# Designing a minibinder against a yeast 4a-hydroxytetrahydrobiopterin dehydratase

The target is 4a-hydroxytetrahydrobiopterin dehydratase from the yeast family Saccharomycetaceae.

Target sequence: MFNKIVKSEAERVSAADLQKALKQLKGWTHDNSRLVREVAFKDYQLTWAFLTQVAMRSHLWGHHPLITTSYTSVRLELQTHDLEMSPGVSNIDVKLAKQIEKYISQHQ

The site spans a helical face, including target Y44, W48, A55, M56 and H59, and a neighbouring strand, L66 to S70, flanked by H64 and Y71. The binder has 75 residues.

Starting binder: GEEFDFDDEEDEAAFRALFRQAMQAAPAMGPDATVRFEYIGDDDDDRNAMWRIYIENADGKTAEFLFTANGLYVQ

Structure prediction before any mutation:
Amino acid sequence: MFNKIVKSEAERVSAADLQKALKQLKGWTHDNSRLVREVAFKDYQLTWAFLTQVAMRSHLWGHHPLITTSYTSVRLELQTHDLEMSPGVSNIDVKLAKQIEKYISQHQ
Amino acid sequence: GEEFDFDDEEDEAAFRALFRQAMQAAPAMGPDATVRFEYIGDDDDDRNAMWRIYIENADGKTAEFLFTANGLYVQ
């Protein structure tokens, strides 16, 4: 049910809707047409458990973040490439960011 | 919570094993190594799933792995 169908419904978020989303997504920023989250965890095992959850959700939804991690620090960048005109932030990116926040809270 | 909505638990296990291999490679590069996961496969076809995992340590030493549904490839 949640596989590649979600990607076919990607729509660029308006500037107003993006600002609403960022108010609800504390800790996320909009930079270079990406949603960005930087977070640190207590130890390496929690960090890897979190990364595993993100990877599995990304595979299920067919939508993958750029992940940069060093020890217990993680940086996530979300963007949709298949938008009209240019890559940018879509409703799918906002949806994935909300899910990632649930995972962050579970491992903090 | 912690629930996963995977349709095929064997495919999930394969992805966990691939990410575990990256976890095992990163400590060998040192505690300050940076690991970057980039998906470069086809988002619409899981058979063409491909992850580029790039590791760089503080000394500038690098390692790169390509993971697919069919296995690990080292470059």
């Amino acid at each position: 049910m949640f596989n590649k169908i979600v990607k076919s419904e990607a729509e660029r978020v308006s500037a107003a809707d993006l600002q609403k989303a960022l108010k609800q997504l504390k800790g996320w920023t909009h930079d270079n047409s990406r949603l960005v989250r930087e977070v640190a965890f207590k130890d390496y095992q929690l960090t890897w458990a979190f990364l595993t959850q993100v990877a599995m959700r990304s595979h299920l939804w067919g939508h993958h973040p750029l992940i940069t991690t060093s020890y217990t620090s993680v940086r996530l960048e979300l963007q949709t490439h298949d938008l009209e005109m240019s890559p940018g932030v879509s409703n799918i990116d906002v949806k994935l960011a909300k899910q990632i926040e649930k995972y962050i809270s579970q491992h903090q | 919570g912690e629930e996963f909505d995977f349709d095929d638990e064997e495919d999930e296990a394969a992805f966990r094993a691939l990410f575990r291999q990256a976890m095992q490679a990163a400590p060998a590069m040192g505690p300050d190594a940076t690991v970057r996961f980039e998906y470069i496969g086809d988002d619409d076809d899981d058979r063409n799933a491909m992850w580029r995992i790039y590791i760089e340590n503080a000394d500038g030493k690098t390692a790169e792995f390509l993971f697919t549904a069919n296995g690990l490839y080292v470059q």

All structures and binding effects here are computed, not measured, and may be mistaken. Each round edits the working design, the best binder so far. Residues belong to the binder unless marked as the target's.

## The binder's loops

Round 1: what does F6A do in the N-terminal loop?

Result: Predicted affinity is about the same, so F6 stays. Its ring lies against target M56, H59 and L60, whereas alanine only grazes L60. That packing appears dispensable.

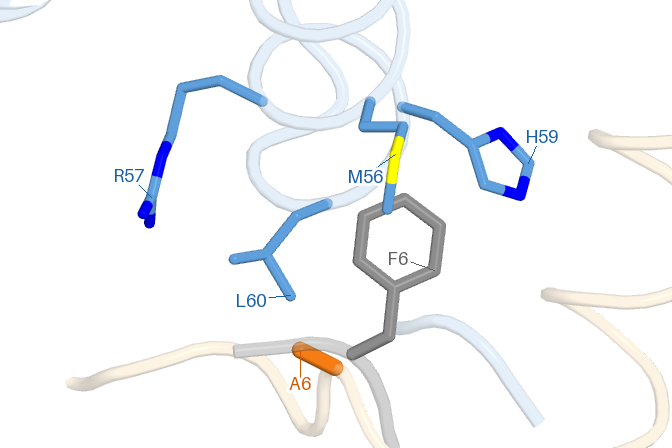
F6A near target M56, H59 and L60, with the old side chain gray, the new one orange and target residues blue. Each close-up shows one of several predicted models, with close polar atoms joined by dashes; the description keeps to bonds found in a majority of the models.

Round 2: how does A33G fare just before strand 1?

Result: Predicted affinity decreases, and A33 stays. Alanine's backbone hydrogen-bonds to target S70, but the glycine variant cannot be placed reliably. Glycine could form the same bond, so added flexibility may be the cause.

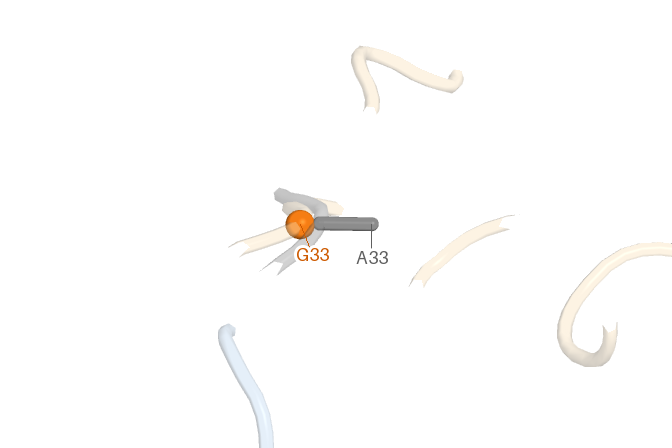
A33G, with no target residue close enough to be drawn.

## Helix 1

Round 3: what happens when F6A/M23A shortens side chains in the loop and helix?

Result: Predicted affinity holds level, and the pair is set aside. The binder shifts, and position 6 loses steady contact. A23 still meets target W48, as methionine did, and gains a backbone hydrogen bond to target Y44.

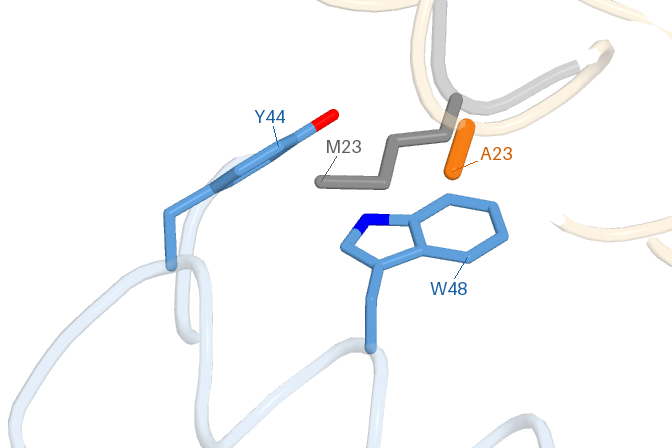
M23A beside target Y44 and W48.

Round 4: what follows from F19M, midway along the helix?

Result: Predicted affinity is much higher, and F19M enters the working design. Phenylalanine contacts target W48 and A55; methionine also reaches target L51 and T52. Nearby, A22, F37 and W51 gain packing, although D32 loses a backbone hydrogen bond. A flexible, nonpolar chain probably fits this hydrophobic patch better than a rigid ring.

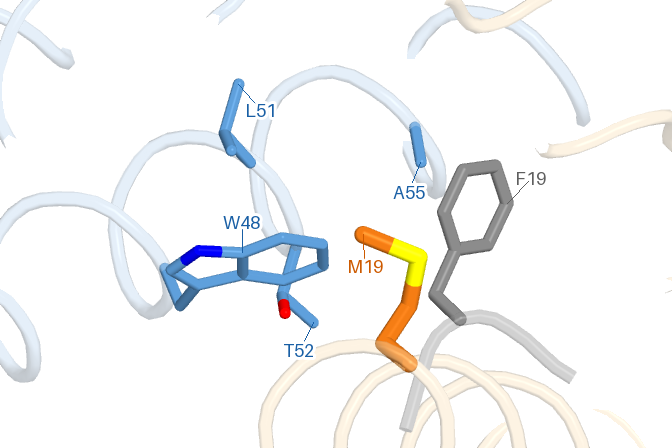
F19M among target W48, L51, T52 and A55.

Round 5: how does P27W fare late in the helix?

Result: Predicted affinity increases, and the edit is carried forward. Tryptophan keeps proline's packing against target Y44 and adds a backbone hydrogen bond to it. P31 now meets target Y71, and E2 hydrogen-bonds to target Q99. The broad ring plausibly suits this tyrosine-lined end of the site.

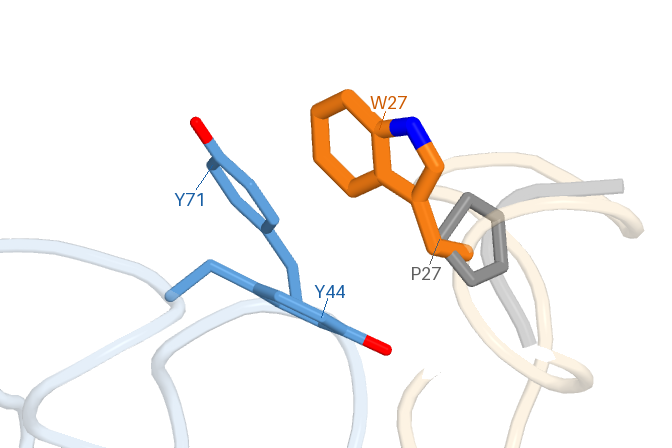
P27W beside target Y44 and Y71.

## Strand 1 and its surroundings

Round 6: what does Y39K do on the strand?

Result: Predicted affinity hardly moves, so Y39 stays. Tyrosine rests against target H64, which lysine only brushes, and E38 and W51 each lose a contact. These losses seem tolerable in this design.

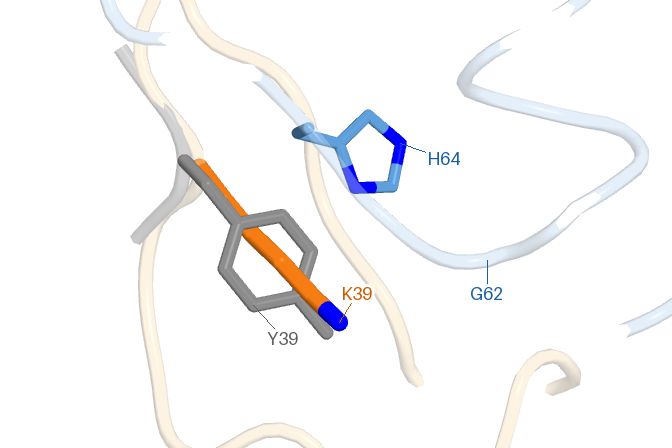
Y39K near target G62 and H64.

Round 7: what comes of M23A/D59A, in helix 1 and a loop?

Result: The pair is expected neither to help nor to hurt, and is dropped. A23 loses methionine's packing against target Y44 but keeps the backbone bond to it and the contact with target W48. Position 59 has no stable contact either way.

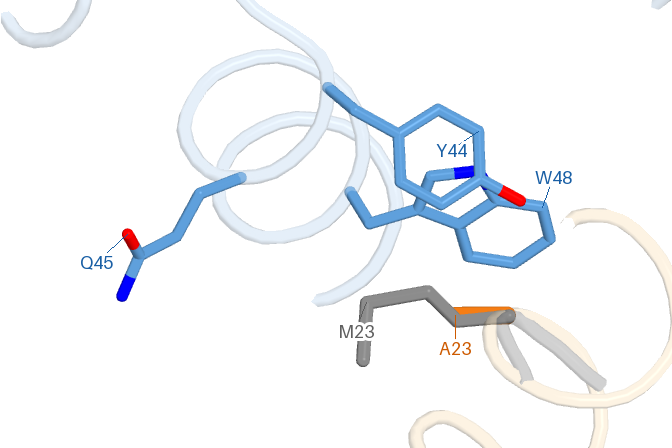
M23A near target Y44, Q45 and W48.

Round 8: how does P31W/T68Y fare, enlarging a loop residue and one in strand 3?

Result: Predicted affinity is similar, and neither edit is kept. W31 meets target Y71 as proline did, while a backbone bond to target S70 passes from position 31 to D32. Y68, like threonine, only skims target H59, so the extra bulk finds no new partner.

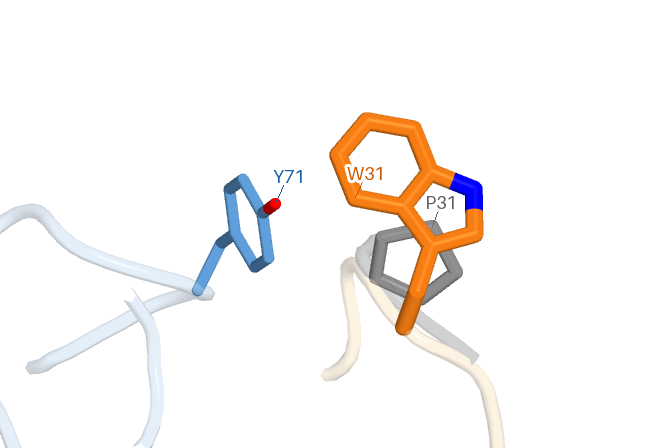
P31W beside target Y71.

Round 9: what does T34I do at the start of strand 1?

Result: Predicted affinity is essentially unchanged, and T34 stays. Threonine grazes target T69, and isoleucine grazes target T68 and T69. The contact is probably too light to reward a more hydrophobic residue.

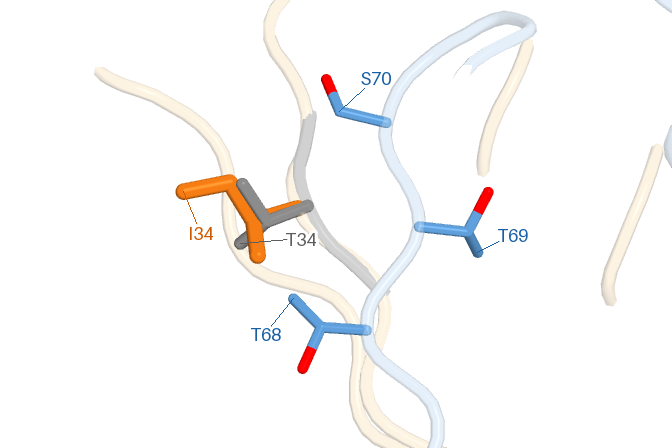
T34I near target T68, T69 and S70.

## The N-terminal loop and helix 1

Round 10: what happens with E2D/T68D, in the loop and strand 3?

Result: Predicted affinity stays about level, and the pair is not adopted. E2 forms a salt bridge with target R57 and a hydrogen bond to target Q99; the shorter aspartate holds neither. D68 loses threonine's faint contact with target H59. These links appear to contribute little.

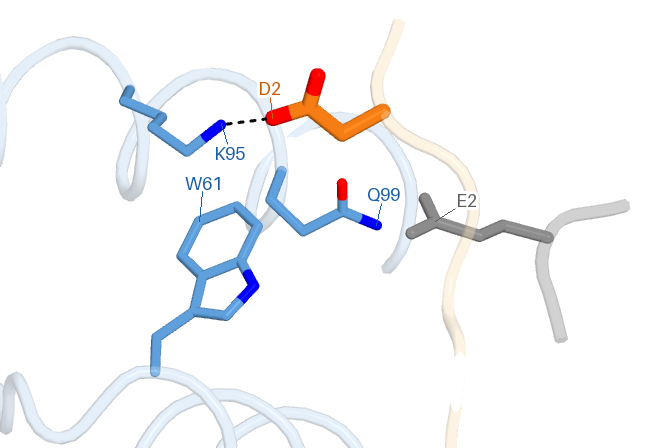
E2D near target W61, K95 and Q99, with the old binder laid onto the new pose.

Round 11: how does E2Q/A22K fare, in the loop and helix?

Result: Predicted affinity is much lower, and both edits are discarded. No dependable binding pose emerges. Previously, E2 reached target R57 and Q99, and A22 sat against target W48. Since round 10 tolerated losing E2's contacts, a long, charged lysine crowding that tryptophan is the likelier cause, though neither edit is tested alone.

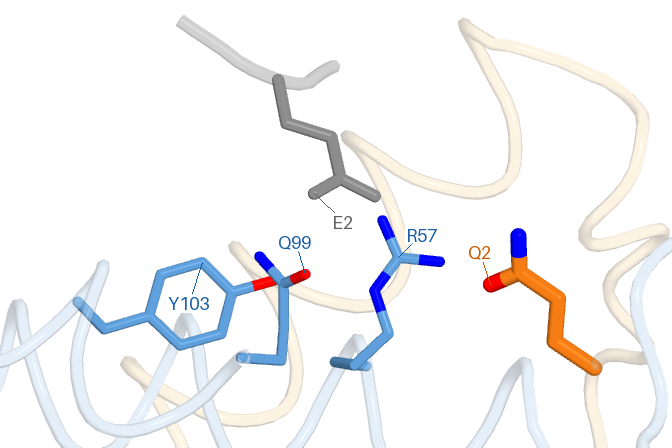
E2Q near target R57, Q99 and Y103, with the variant laid onto the earlier design's pose.

Round 12: what does M23A do alone?

Result: No real change in affinity is predicted, so M23 stays. Alanine again gives up packing against target Y44 while keeping the backbone bond and the contact with target W48. Methionine's length seems unnecessary here.

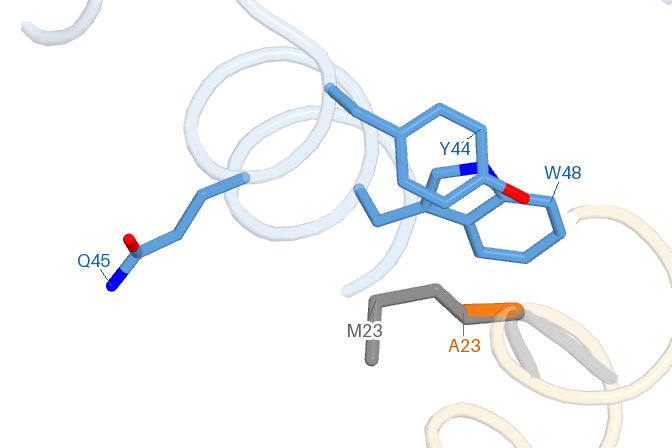
M23A alone, near target Y44, Q45 and W48.

Round 13: what comes of F15V/P31H, in the helix and the following loop?

Result: Predicted affinity is comparable, and the working design stands. Valine touches target A55, M56 and H59, just as phenylalanine does. Histidine preserves proline's contacts with target S70 and Y71. F6 and F37 each lose a contact, but both edited positions seem accommodating.

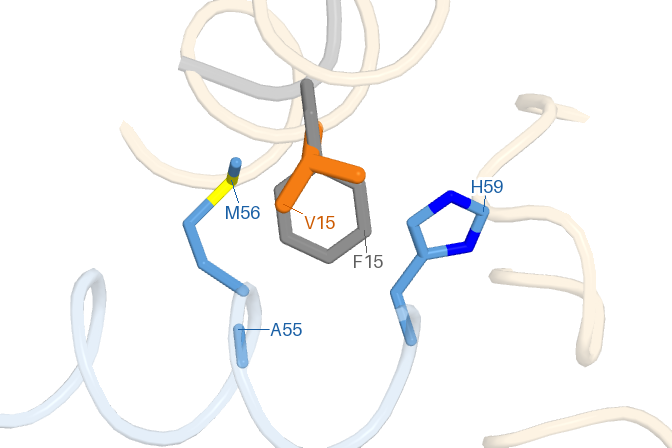
F15V against target A55, M56 and H59.

Round 14: how does E12V/E64D fare, in helix 1 and strand 3?

Result: Predicted affinity is higher, and both edits join the working design. Valine replaces glutamate against target M56, while position 64 has no stable contact before or after. A49 gains contact with target H64; E2, R16 and F37 each lose one. A nonpolar residue may suit the target's methionine better, but the two edits' effects cannot be separated.

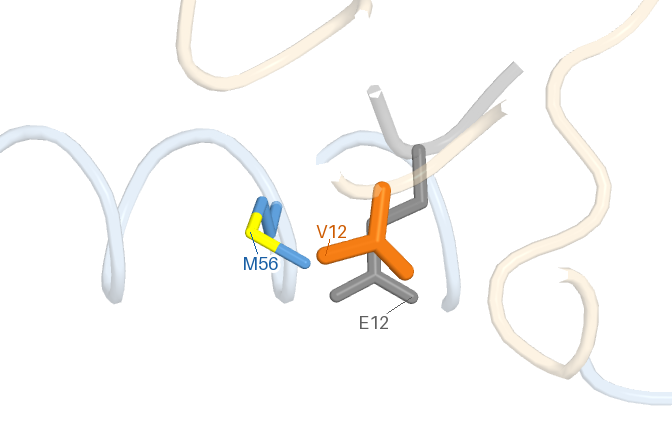
E12V beside target M56.

## The rim of the interface

Round 15: what does Y39K do in this working design?

Result: The edit is expected to hurt, and Y39 stays. Lysine contacts target H64, as tyrosine does, but A49 loses that partner and E38 loses target L66, despite gains at P31 and F37. The same edit was neutral in round 6, so tyrosine's value may depend on its surroundings, perhaps the new A49 contact.

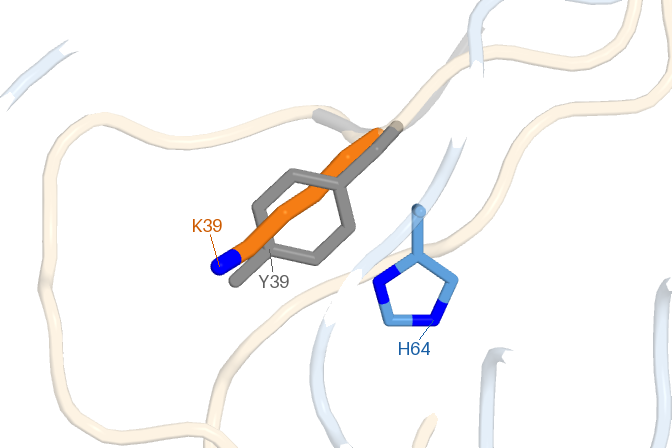
Y39K beside target H64.

Round 16: what follows from W27E in helix 1?

Result: Predicted affinity decreases, so W27 stays. Glutamate keeps the backbone bond and packing with target Y44 but loses tryptophan's contact with target Y71. The binder shifts, bringing D42 near the like-charged target D82. Together with round 5, this suggests that the large ring matters beyond the backbone bond.

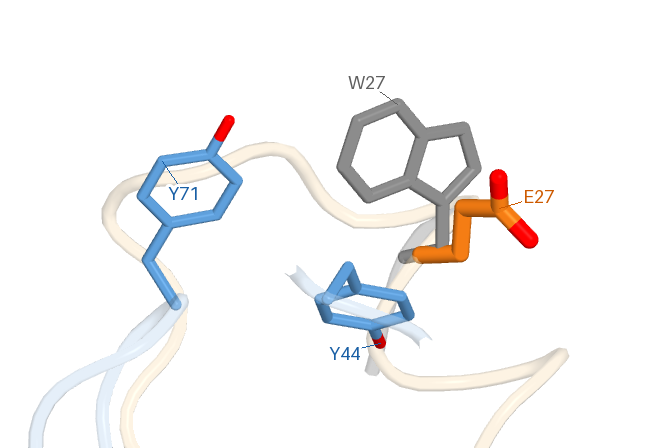
W27E near target Y44 and Y71.

Round 17: what does E3P do in the N-terminal loop?

Result: Predicted affinity is about the same, and E3 stays. Neither residue holds a steady contact with the target, which may explain the indifference. V35 loses contact with target W48 at no evident cost.

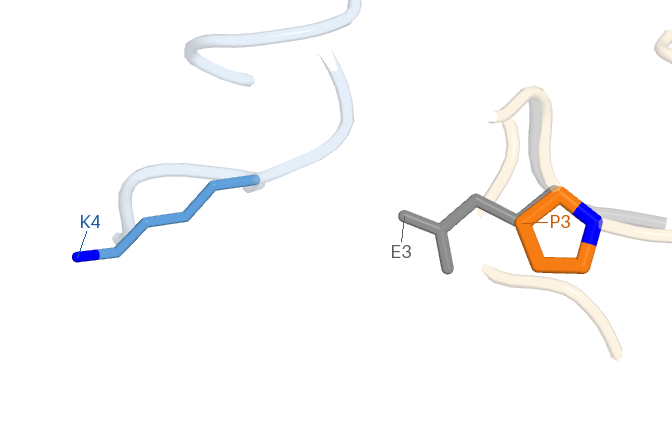
E3P near target K4.

## The whole interface

The best design comes from round 14 and carries E12V/F19M/P27W/E64D. Its predicted affinity is much higher than the starting binder's, and its interface is modelled with confidence.

Final binder: GEEFDFDDEEDVAAFRALMRQAMQAAWAMGPDATVRFEYIGDDDDDRNAMWRIYIENADGKTADFLFTANGLYVQ

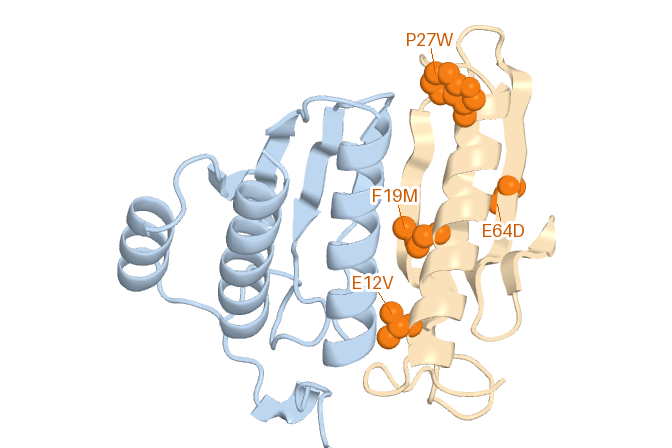
The final complex, with the target pale blue, the binder pale orange and side chains that differ from the start as orange spheres.

The predictions favor a nonpolar helix face against the target's helical surface: flexible methionine at 19 for target W48, L51, T52 and A55, and tryptophan at 27 for target Y44 and Y71. Valine at 12 and a small residue at 22 also look suitable, though both lessons come from paired edits.

In the model, V35 and F37 pair through their backbones with target T69 and I67, and W51 covers target A55, S58, H59 and H64; none of the three is varied. Beside them, the predictions favor keeping alanine at 33 and tyrosine at 39. Positions 3, 6, 15, 23, 31 and 34 tolerate the replacements tried. The changes to avoid are glycine at 33, glutamate at 27, lysine at 39 in the final design and, probably, a long charged side chain at 22.